# Editing a minibinder against a Pseudonocardia CBS domain protein

Target, a CBS domain-containing protein from Pseudonocardia, or one domain of it: MKAGDIVEQLPTVTTADLVSTAVRLMAQAHLPGLIIVDEQSRPRTVLPGTQVLRLSVPRTHQEDPALVRTIDEPHADAFWQELGDLTVGDCLPRPPARPATVPPEATLLEVAALMARLRSPLVAVVDRAGVLVGAITLERLLRTLAAAEPGG

Starting design, an 81-residue helical minibinder: SDDDDDDERRREEEEEEFLEALFDFVVVYLMYRENGGSKELRERLESAFQTFESVYERVGKDFEEFRRLYELLKEIYERRQ

Predicted complex (target, then binder):
Amino acid sequence: MKAGDIVEQLPTVTTADLVSTAVRLMAQAHLPGLIIVDEQSRPRTVLPGTQVLRLSVPRTHQEDPALVRTIDEPHADAFWQELGDLTVGDCLPRPPARPATVPPEATLLEVAALMARLRSPLVAVVDRAGVLVGAITLERLLRTLAAAEPGG
Amino acid sequence: SDDDDDDERRREEEEEEFLEALFDFVVVYLMYRENGGSKELRERLESAFQTFESVYERVGKDFEEFRRLYELLKEIYERRQ
Repeated sequence: MKAGDIVEQLPTVTTADLVSTAVRLMAQAHLPGLIIVDEQSRPRTVLPGTQVLRLSVPRTHQEDPALVRTIDEPHADAFWQELGDLTVGDCLPRPPARPATVPPEATLLEVAALMARLRSPLVAVVDRAGVLVGAITLERLLRTLAAAEPGG
Repeated sequence: SDDDDDDERRREEEEEEFLEALFDFVVVYLMYRENGGSKELRERLESAFQTFESVYERVGKDFEEFRRLYELLKEIYERRQ
């Protein structure tokens, strides 16, 4: 089983997109982060969900991205107003996270090793031109391994 | 502010420790699966899982995301041959 067999179509953003858009996408798709692409759909870097929360909301009681999607209506307006016109590019870690990329032919071991080495909870799958095919999250990898019949 | 920085640093360190133990197990498991379950790899797999479970109990059980990952990893381990 290879990266191309488990890859998923996940939403992406560019550096020009608003942080509020990125937060909504991560909350809706339950993602630990988003792949940032250029105009040709080539991965540039990864935006970790924790980095967005760290910059965008009070740190004292912000535990994980799931809390963002449960903000009630009165608190939601204040939260979104504080994000304002902040762009994804404004929230990139310094230095920017390396894009964790593999071809579709990568083994699951190679995917796991790359996630571990780069400390990235997701990996982009790219074609020979470097264009994004999709992504693999840590949870997707584990669910694949858990569903596989070991030795029969 | 000191408390906020310490909490963020501690959370980052706990996340790193959990993920390191998790990935150590996954790598050994994939080697075990590819090599037909040698005695040496079976023993390494058991040790890696025991280490991971110890780390989860110490630093991971307070986090919902880590609990889900722990449950998946435990399922993988319990179904090994």

The site is mostly helical, mixing nonpolar and charged residues. From binder helix 1, F23 rests on target M115, A116 and L138, while L30 meets target L108, L109 and L145. Binder helix 3 follows the target from E139 to A146.

All structures and binding changes here are computed, not measured. Residues belong to the binder unless marked as the target's.

## Helices 1 and 3 along the target's leucines

Problem. E12 forms a salt bridge with target R54, L30 lies on target L108, L109 and L145, R33 grazes target L145 and A148, and L72 rests on target L142 and R143. After E12D+L30E+R33E+L72R, does predicted binding go down?

Solution. Yes, it goes far down, and the starting design remains the running best. The variant cannot be placed reliably, so its contacts are unknown. Putting charges at 30 and 72 against leucines is a likely cause, though no edit is isolated.

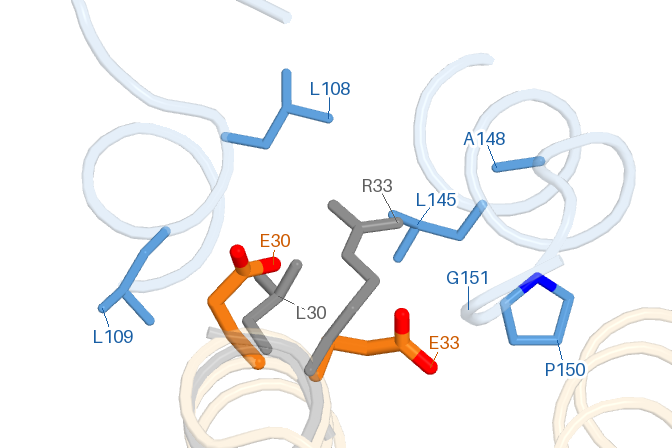
L30E and R33E, overlaid on the earlier pose near target L108, L109, L145 and A148, with old side chains gray, new ones orange and target residues blue. Each close-up shows one of several predicted models, with close polar atoms joined by dashes; the text follows the consensus of the predictions, so the two can differ.

Problem. D5 and R11 have no stable target partner, Y29 brushes target L145, and I76 sits against target L142, L145 and A146. D5W+R11N+Y29I+I76Q: keep or toss?

Solution. Toss; predicted binding worsens greatly, and no dependable pose emerges. I76Q is a plausible culprit, since a polar amide gives up water for little return on a nonpolar patch, but the other edits may contribute.

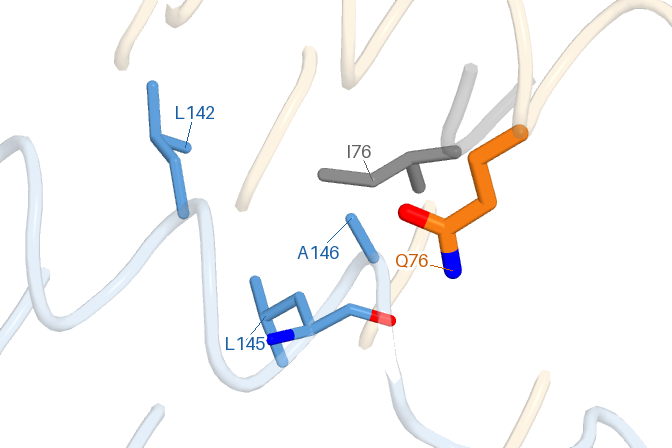
I76Q, overlaid on the earlier pose beside target L142, L145 and A146.

Problem. E12 pairs with target R54, L30 covers target L108, L109 and L145, and E75 leans on target A146. Sort E12L+L30R+E75R into a bin: stronger binder, weaker binder, or no change.

Solution. A far weaker binder in the prediction, again without a trustworthy pose. Both charges at 30 have now appeared in poor variants, suggesting that these leucines need a nonpolar partner. Removing the acid at 12 could also matter.

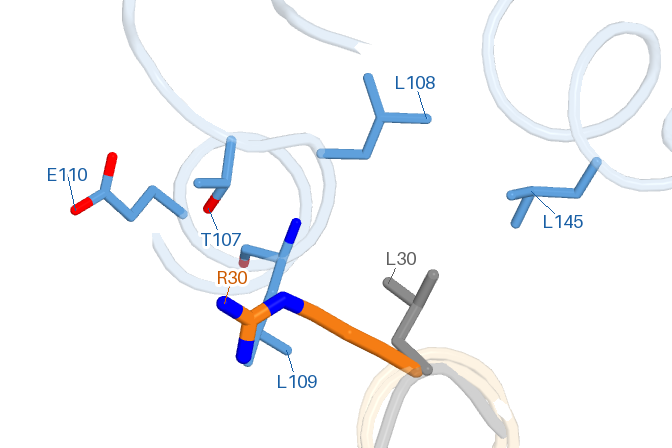
L30R, overlaid on the earlier pose near target L108, L109 and L145.

## The target's arginines and L145

Problem. E20, on helix 1, makes no lasting contact with the target. Is E20D bad news for binding?

Solution. No, good news: predicted binding rises, and this variant becomes the running best. D20 forms a salt bridge with target R119, although L22 leaves target L142. Aspartate is one carbon shorter, which probably holds the carboxylate in a better position for that arginine.

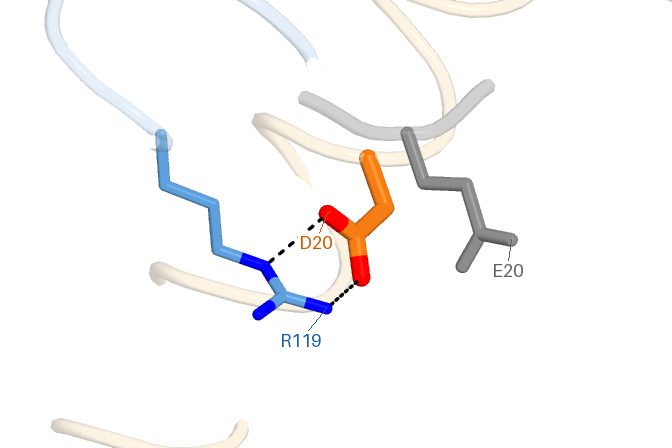
E20D beside target R119.

Problem. In the running best, E8 on helix 1 bridges to target R54, and L72 on helix 3 lies against target L142 and R143. What is the verdict on E8D+L72R?

Solution. Unfavorable, with much weaker predicted binding and no reliable pose. Both variants containing L72R fare badly, plausibly because arginine replaces nonpolar packing with a positive charge beside target R143. Neither tests it alone.

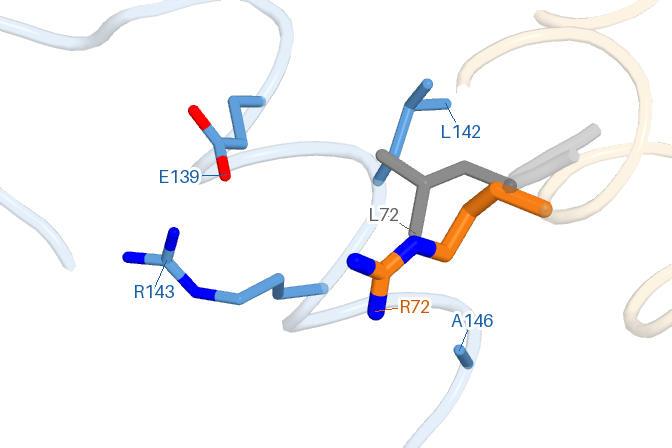
L72R with target E139, L142, R143 and A146.

Problem. Y29, on helix 1, now rests against target L145. Should the Y29F variant bind better or worse than the running best?

Solution. Worse; predicted binding drops, so Y29 stays. F29 still meets target L145 without the hydroxyl, while L69 loses its contact with target E139. The local contacts do not explain the drop.

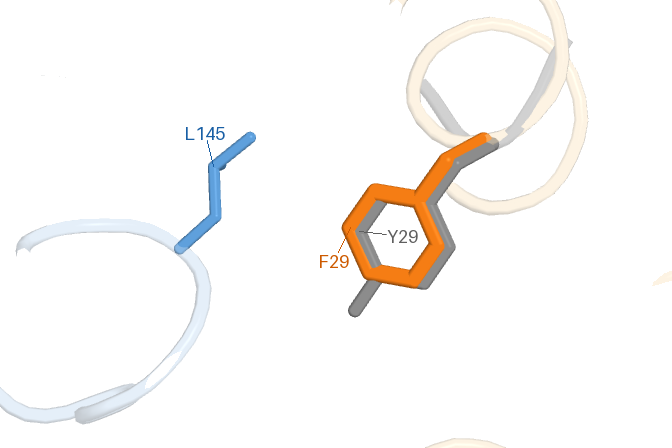
Y29F beside target L145.

Problem. E12, on helix 1, holds a salt bridge with target R54. After E12D alone, does predicted binding go down?

Solution. No, it stays about level, and E12 is retained. D12 makes the same bridge, so either acid apparently reaches. This edit therefore seems unlikely to have driven the loss in the first variant.

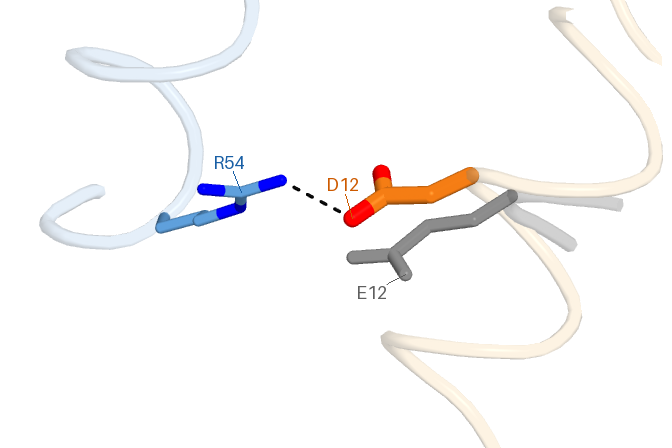
E12D beside target R54.

Problem. D3, in the opening loop, has no regular target partner. Neither does E16 on helix 1, though it paired with target R119 in the starting design. D3L+E16L: keep or toss?

Solution. Keep; predicted binding improves, and both edits carry forward. L16 lies against target R119, while L3 finds no partner. Arginine has a hydrocarbon stem as well as a charged tip, so leucine may complement the D20 salt bridge. The contacts point toward position 16, but the edits are not separated.

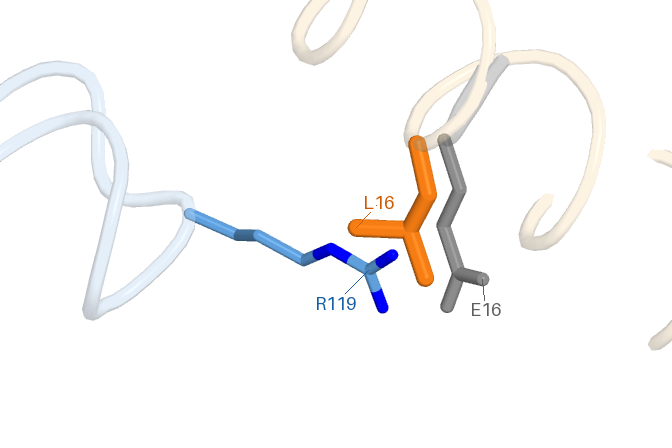
E16L beside target R119.

## Around target L138 and L142

Problem. E8 packs against target R54 and pairs with its charge. On helix 3, E64 and F66 lack stable target contacts, while L69 touches target L138, E139 and L142. Which bin fits E8V+E64P+F66M+L69E: stronger, weaker, or no change?

Solution. Stronger, as modelled, making this the running best. V8, P64 and M66 have no steady partners here, and E69 keeps only target L142. E75 also leaves target A146, and I76 leaves target L142. These thinner contacts do not account for the gain, and no single edit can claim it.

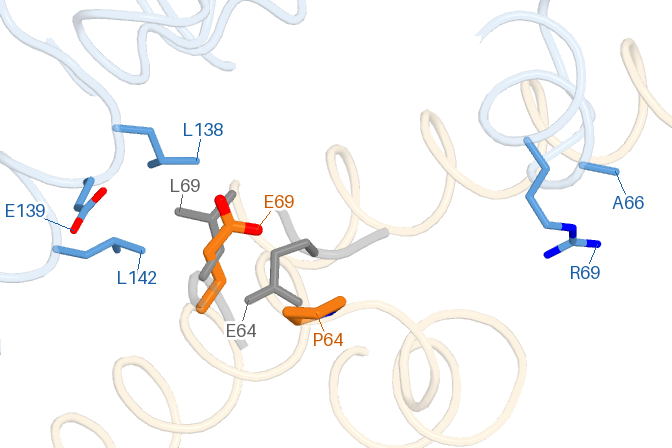
L69E and E64P with target A66, R69, L138, E139 and L142.

Problem. Y29 still lies on target L145 in this running best. Is Y29F bad news for binding here?

Solution. No, it is neutral news in the prediction, and Y29 stays. F29 keeps the same contact. The earlier penalty seems to depend on the surrounding design more than on any fixed need for the hydroxyl.

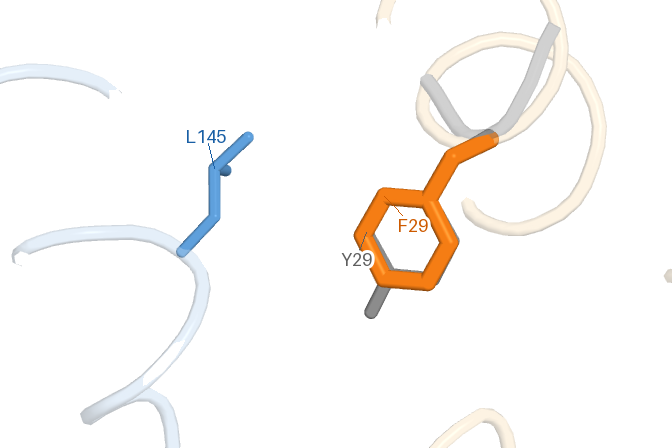
Y29F next to target L145.

Problem. On helix 1, D5 has no settled contact, L19 skims target R119 and L138, and L22 presses on target L138. What is the verdict on D5E+L19N+L22A?

Solution. Favorable: predicted binding improves, and all three edits join the running best. E5 remains unpartnered, N19 skims target P121 and L138, and A22 only just reaches target L138. Meanwhile, F23 gains target R119 and P121, and E12 gains target T50. Replacing the leucines may let the helix settle with its aromatic ring better seated.

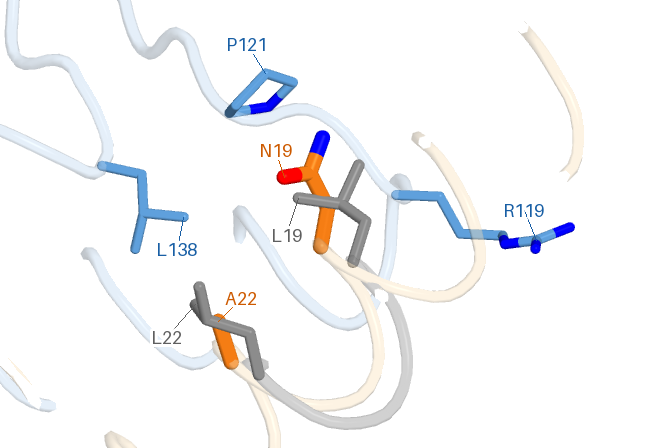
L19N and L22A with target R119, P121 and L138.

Problem. E15 grazes target T50, F23 nestles among target M115, A116, R119, S120, P121 and L138, and L72 meets target L142 and R143. Should E15L+F23K+L72A bind better or worse than the running best?

Solution. Far worse; predicted binding drops sharply. The binder shifts, L15 has no stable partner, and A72 scarcely reaches target L142 and A146. K23 retains target M115, A116 and L138 and hydrogen-bonds to the backbone of target S120. L30 gains target L145, but V8, L16 and E69 lose contacts. The new bond probably cannot repay the loss of both the ring and the leucine.

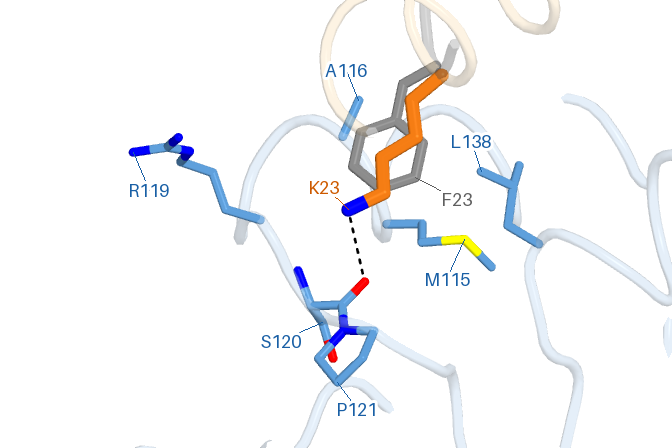
F23K among target M115, A116, R119, S120, P121 and L138.

## Helix 2 and the flanks of the site

Problem. T51, on helix 2, has no consistent contact with the target. After T51R, does predicted binding go down?

Solution. No, it stays roughly level, and the edit is not adopted. R51 finds no partner either, presumably because it is too far from the target.

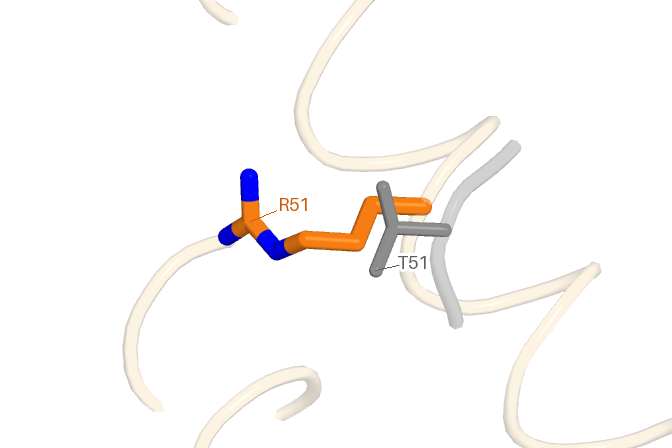
T51R, with no target residue near enough to draw.

Problem. D2, in the opening loop, has no firm contact. E15 brushes target T50, and R79 on helix 3 brushes target A146 and P150. D2N+E15D+R79K: keep or toss?

Solution. Either, since predicted binding is essentially unaffected; the running best stands. N2 stays unpartnered, and D15 and K79 keep the same light contacts. Such conservative edits at the rim probably disturb little.

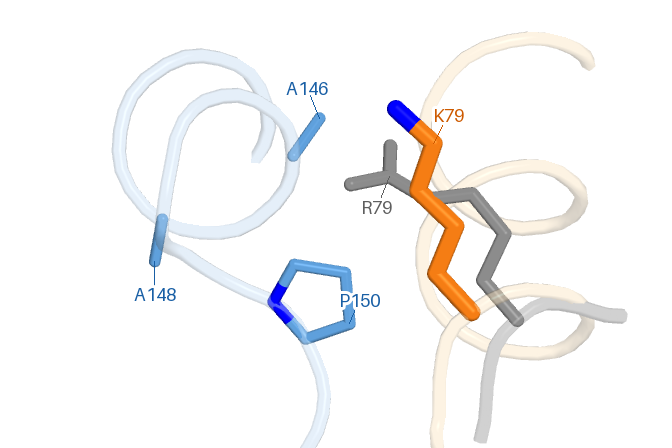
R79K near target A146, A148 and P150.

Problem. E15 lightly touches target T50, while L30 sits on target L108 and L109. Sort E15T+L30A: stronger binder, weaker binder, or no change?

Solution. A weaker binder, by prediction, so neither edit is kept. In a shifted pose, T15 meets target T50, and A30 meets target L109 and L145. V26 trades target L141 for target L138 and L142, while E12 loses target T50 and L16 loses target R119. Alanine may be too small to hold the helix in place, although E15T could share the blame.

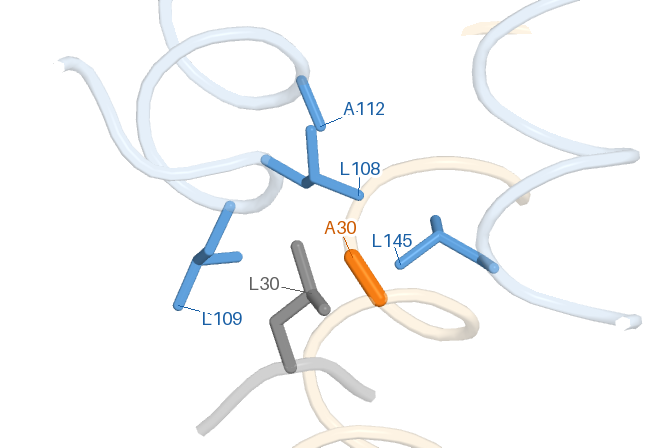
L30A with target L108, L109, A112 and L145.

Problem. Y29 now only grazes target L145, and E78 on helix 3 has no stable partner. Is Y29F+E78D bad news for binding?

Solution. No, the prediction is neutral, and the running best stays. F29 grazes the same leucine and D78 remains unpartnered, suggesting that neither position bears much load here.

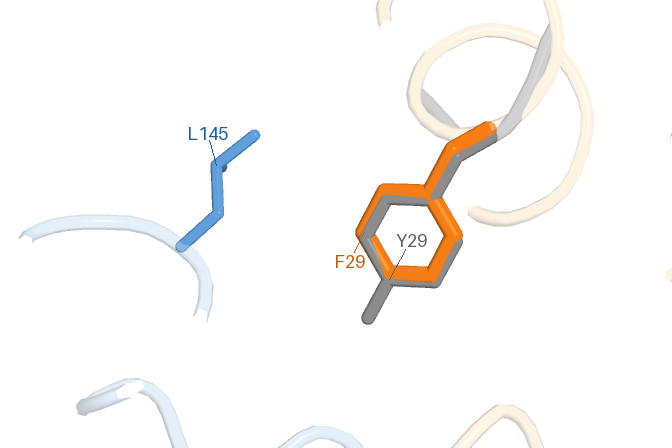
Y29F near target L145.

Problem. D4, in the opening loop, skims target R59, and R11 on helix 1 has no lasting contact. What is the verdict on D4S+R11M?

Solution. Neutral: computed binding is about unchanged, and the edits are left out. S4 skims target V57, and M11 settles against target L53. An added nonpolar contact at the periphery may be too exposed to help.

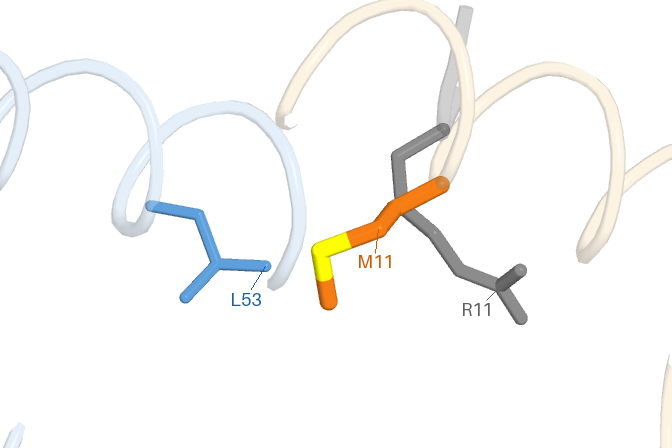
R11M beside target L53.

## The faces opposite target R119, A146 and A112

Problem. L16 rests on target R119. More faintly, N19 touches target P121 and L138, E75 touches target A146, and R79 touches target A146 and P150. Should L16A+N19F+E75K+R79M bind better or worse than the running best?

Solution. Worse; predicted binding drops, and the variant is set aside. F19 packs against target P121 and L138, and K75 and M79 against target A146. However, A16 hardly reaches target R119, and L73 loses target L142. Those losses may outweigh the gains, or bulk at 19 may hinder seating.

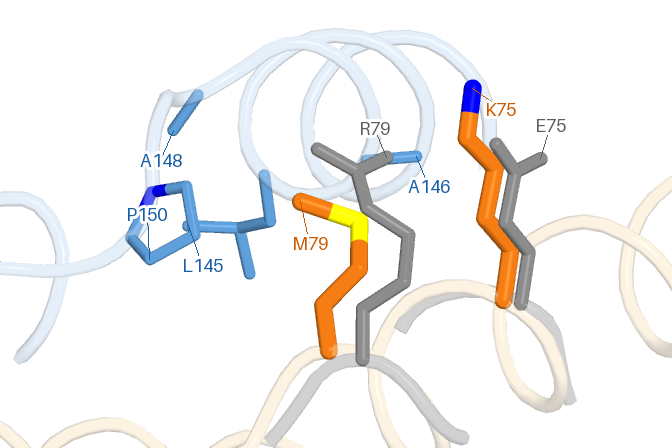
R79M and E75K with target L145, A146, A148 and P150.

Problem. V27, on helix 1, sits on target A112. E65 on helix 3 and the terminal Q81 have no regular partners. After V27I+E65Q+Q81N, does predicted binding go down?

Solution. No, it stays about level, leaving the running best in place. I27 spreads across target L109, A112 and A113, and V26 gains target L145. Q65 brushes target H30, P32 and E139, while N81 stays unpartnered. There seems to be room for an extra carbon at 27, with no evident reward.

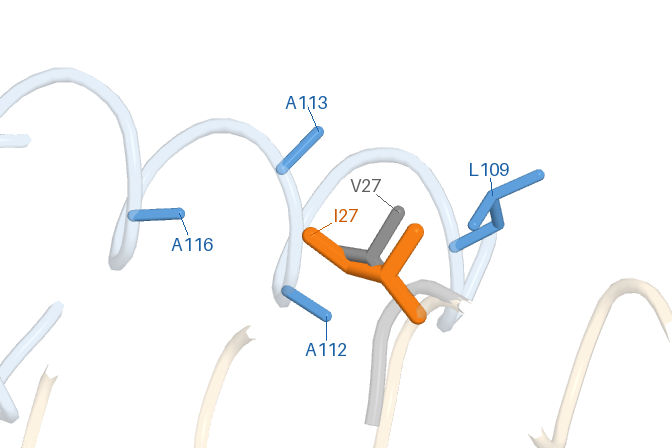
V27I with target L109, A112, A113 and A116.

## The whole interface

The overall best carries D3L+D5E+E8V+E16L+L19N+E20D+L22A+E64P+F66M+L69E. It is predicted to bind far better than the starting design, with a confidently modelled interface.

Its sequence: SDLDEDDVRRREEEELEFNDAAFDFVVVYLMYRENGGSKELRERLESAFQTFESVYERVGKDFPEMRREYELLKEIYERRQ

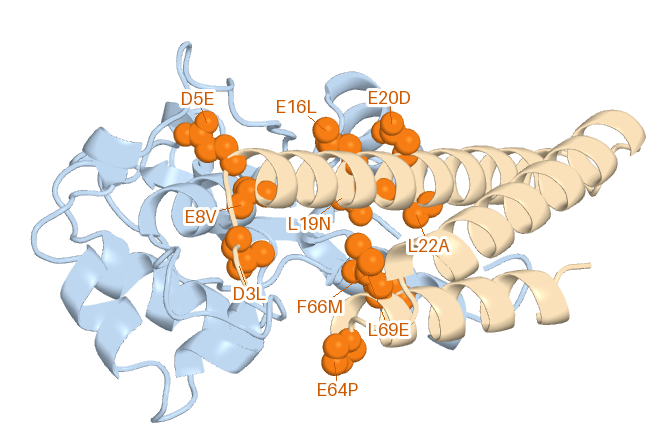
The final complex, with the target pale blue, the binder pale orange and side chains that differ from the start as orange spheres.

The predictions favor a nonpolar face shared by two helices. On helix 1, aromatic F23 sits among target M115, A116, P121 and L138, while V26, V27, L30 and M31 cover target L141, A112, L108 and L109. On helix 3, aliphatic L72, L73 and I76 gather around target L142.

Around that face, they favor aspartate at 20 for target R119, the only gain traced to a single edit, and probably leucine at 16 against the same arginine. Either acid at 12 serves target R54, and R68 pairs with target E139. Asparagine at 19 and alanine at 22 are favored as part of a combined change.

The predictions argue against charges at 23, 30 or 72, a polar residue at 76, and alanine at 16, 30 or 72, though each warning comes from variants with several edits. Extra contacts at the rim bring no clear predicted benefit, so preserving the central packing comes first.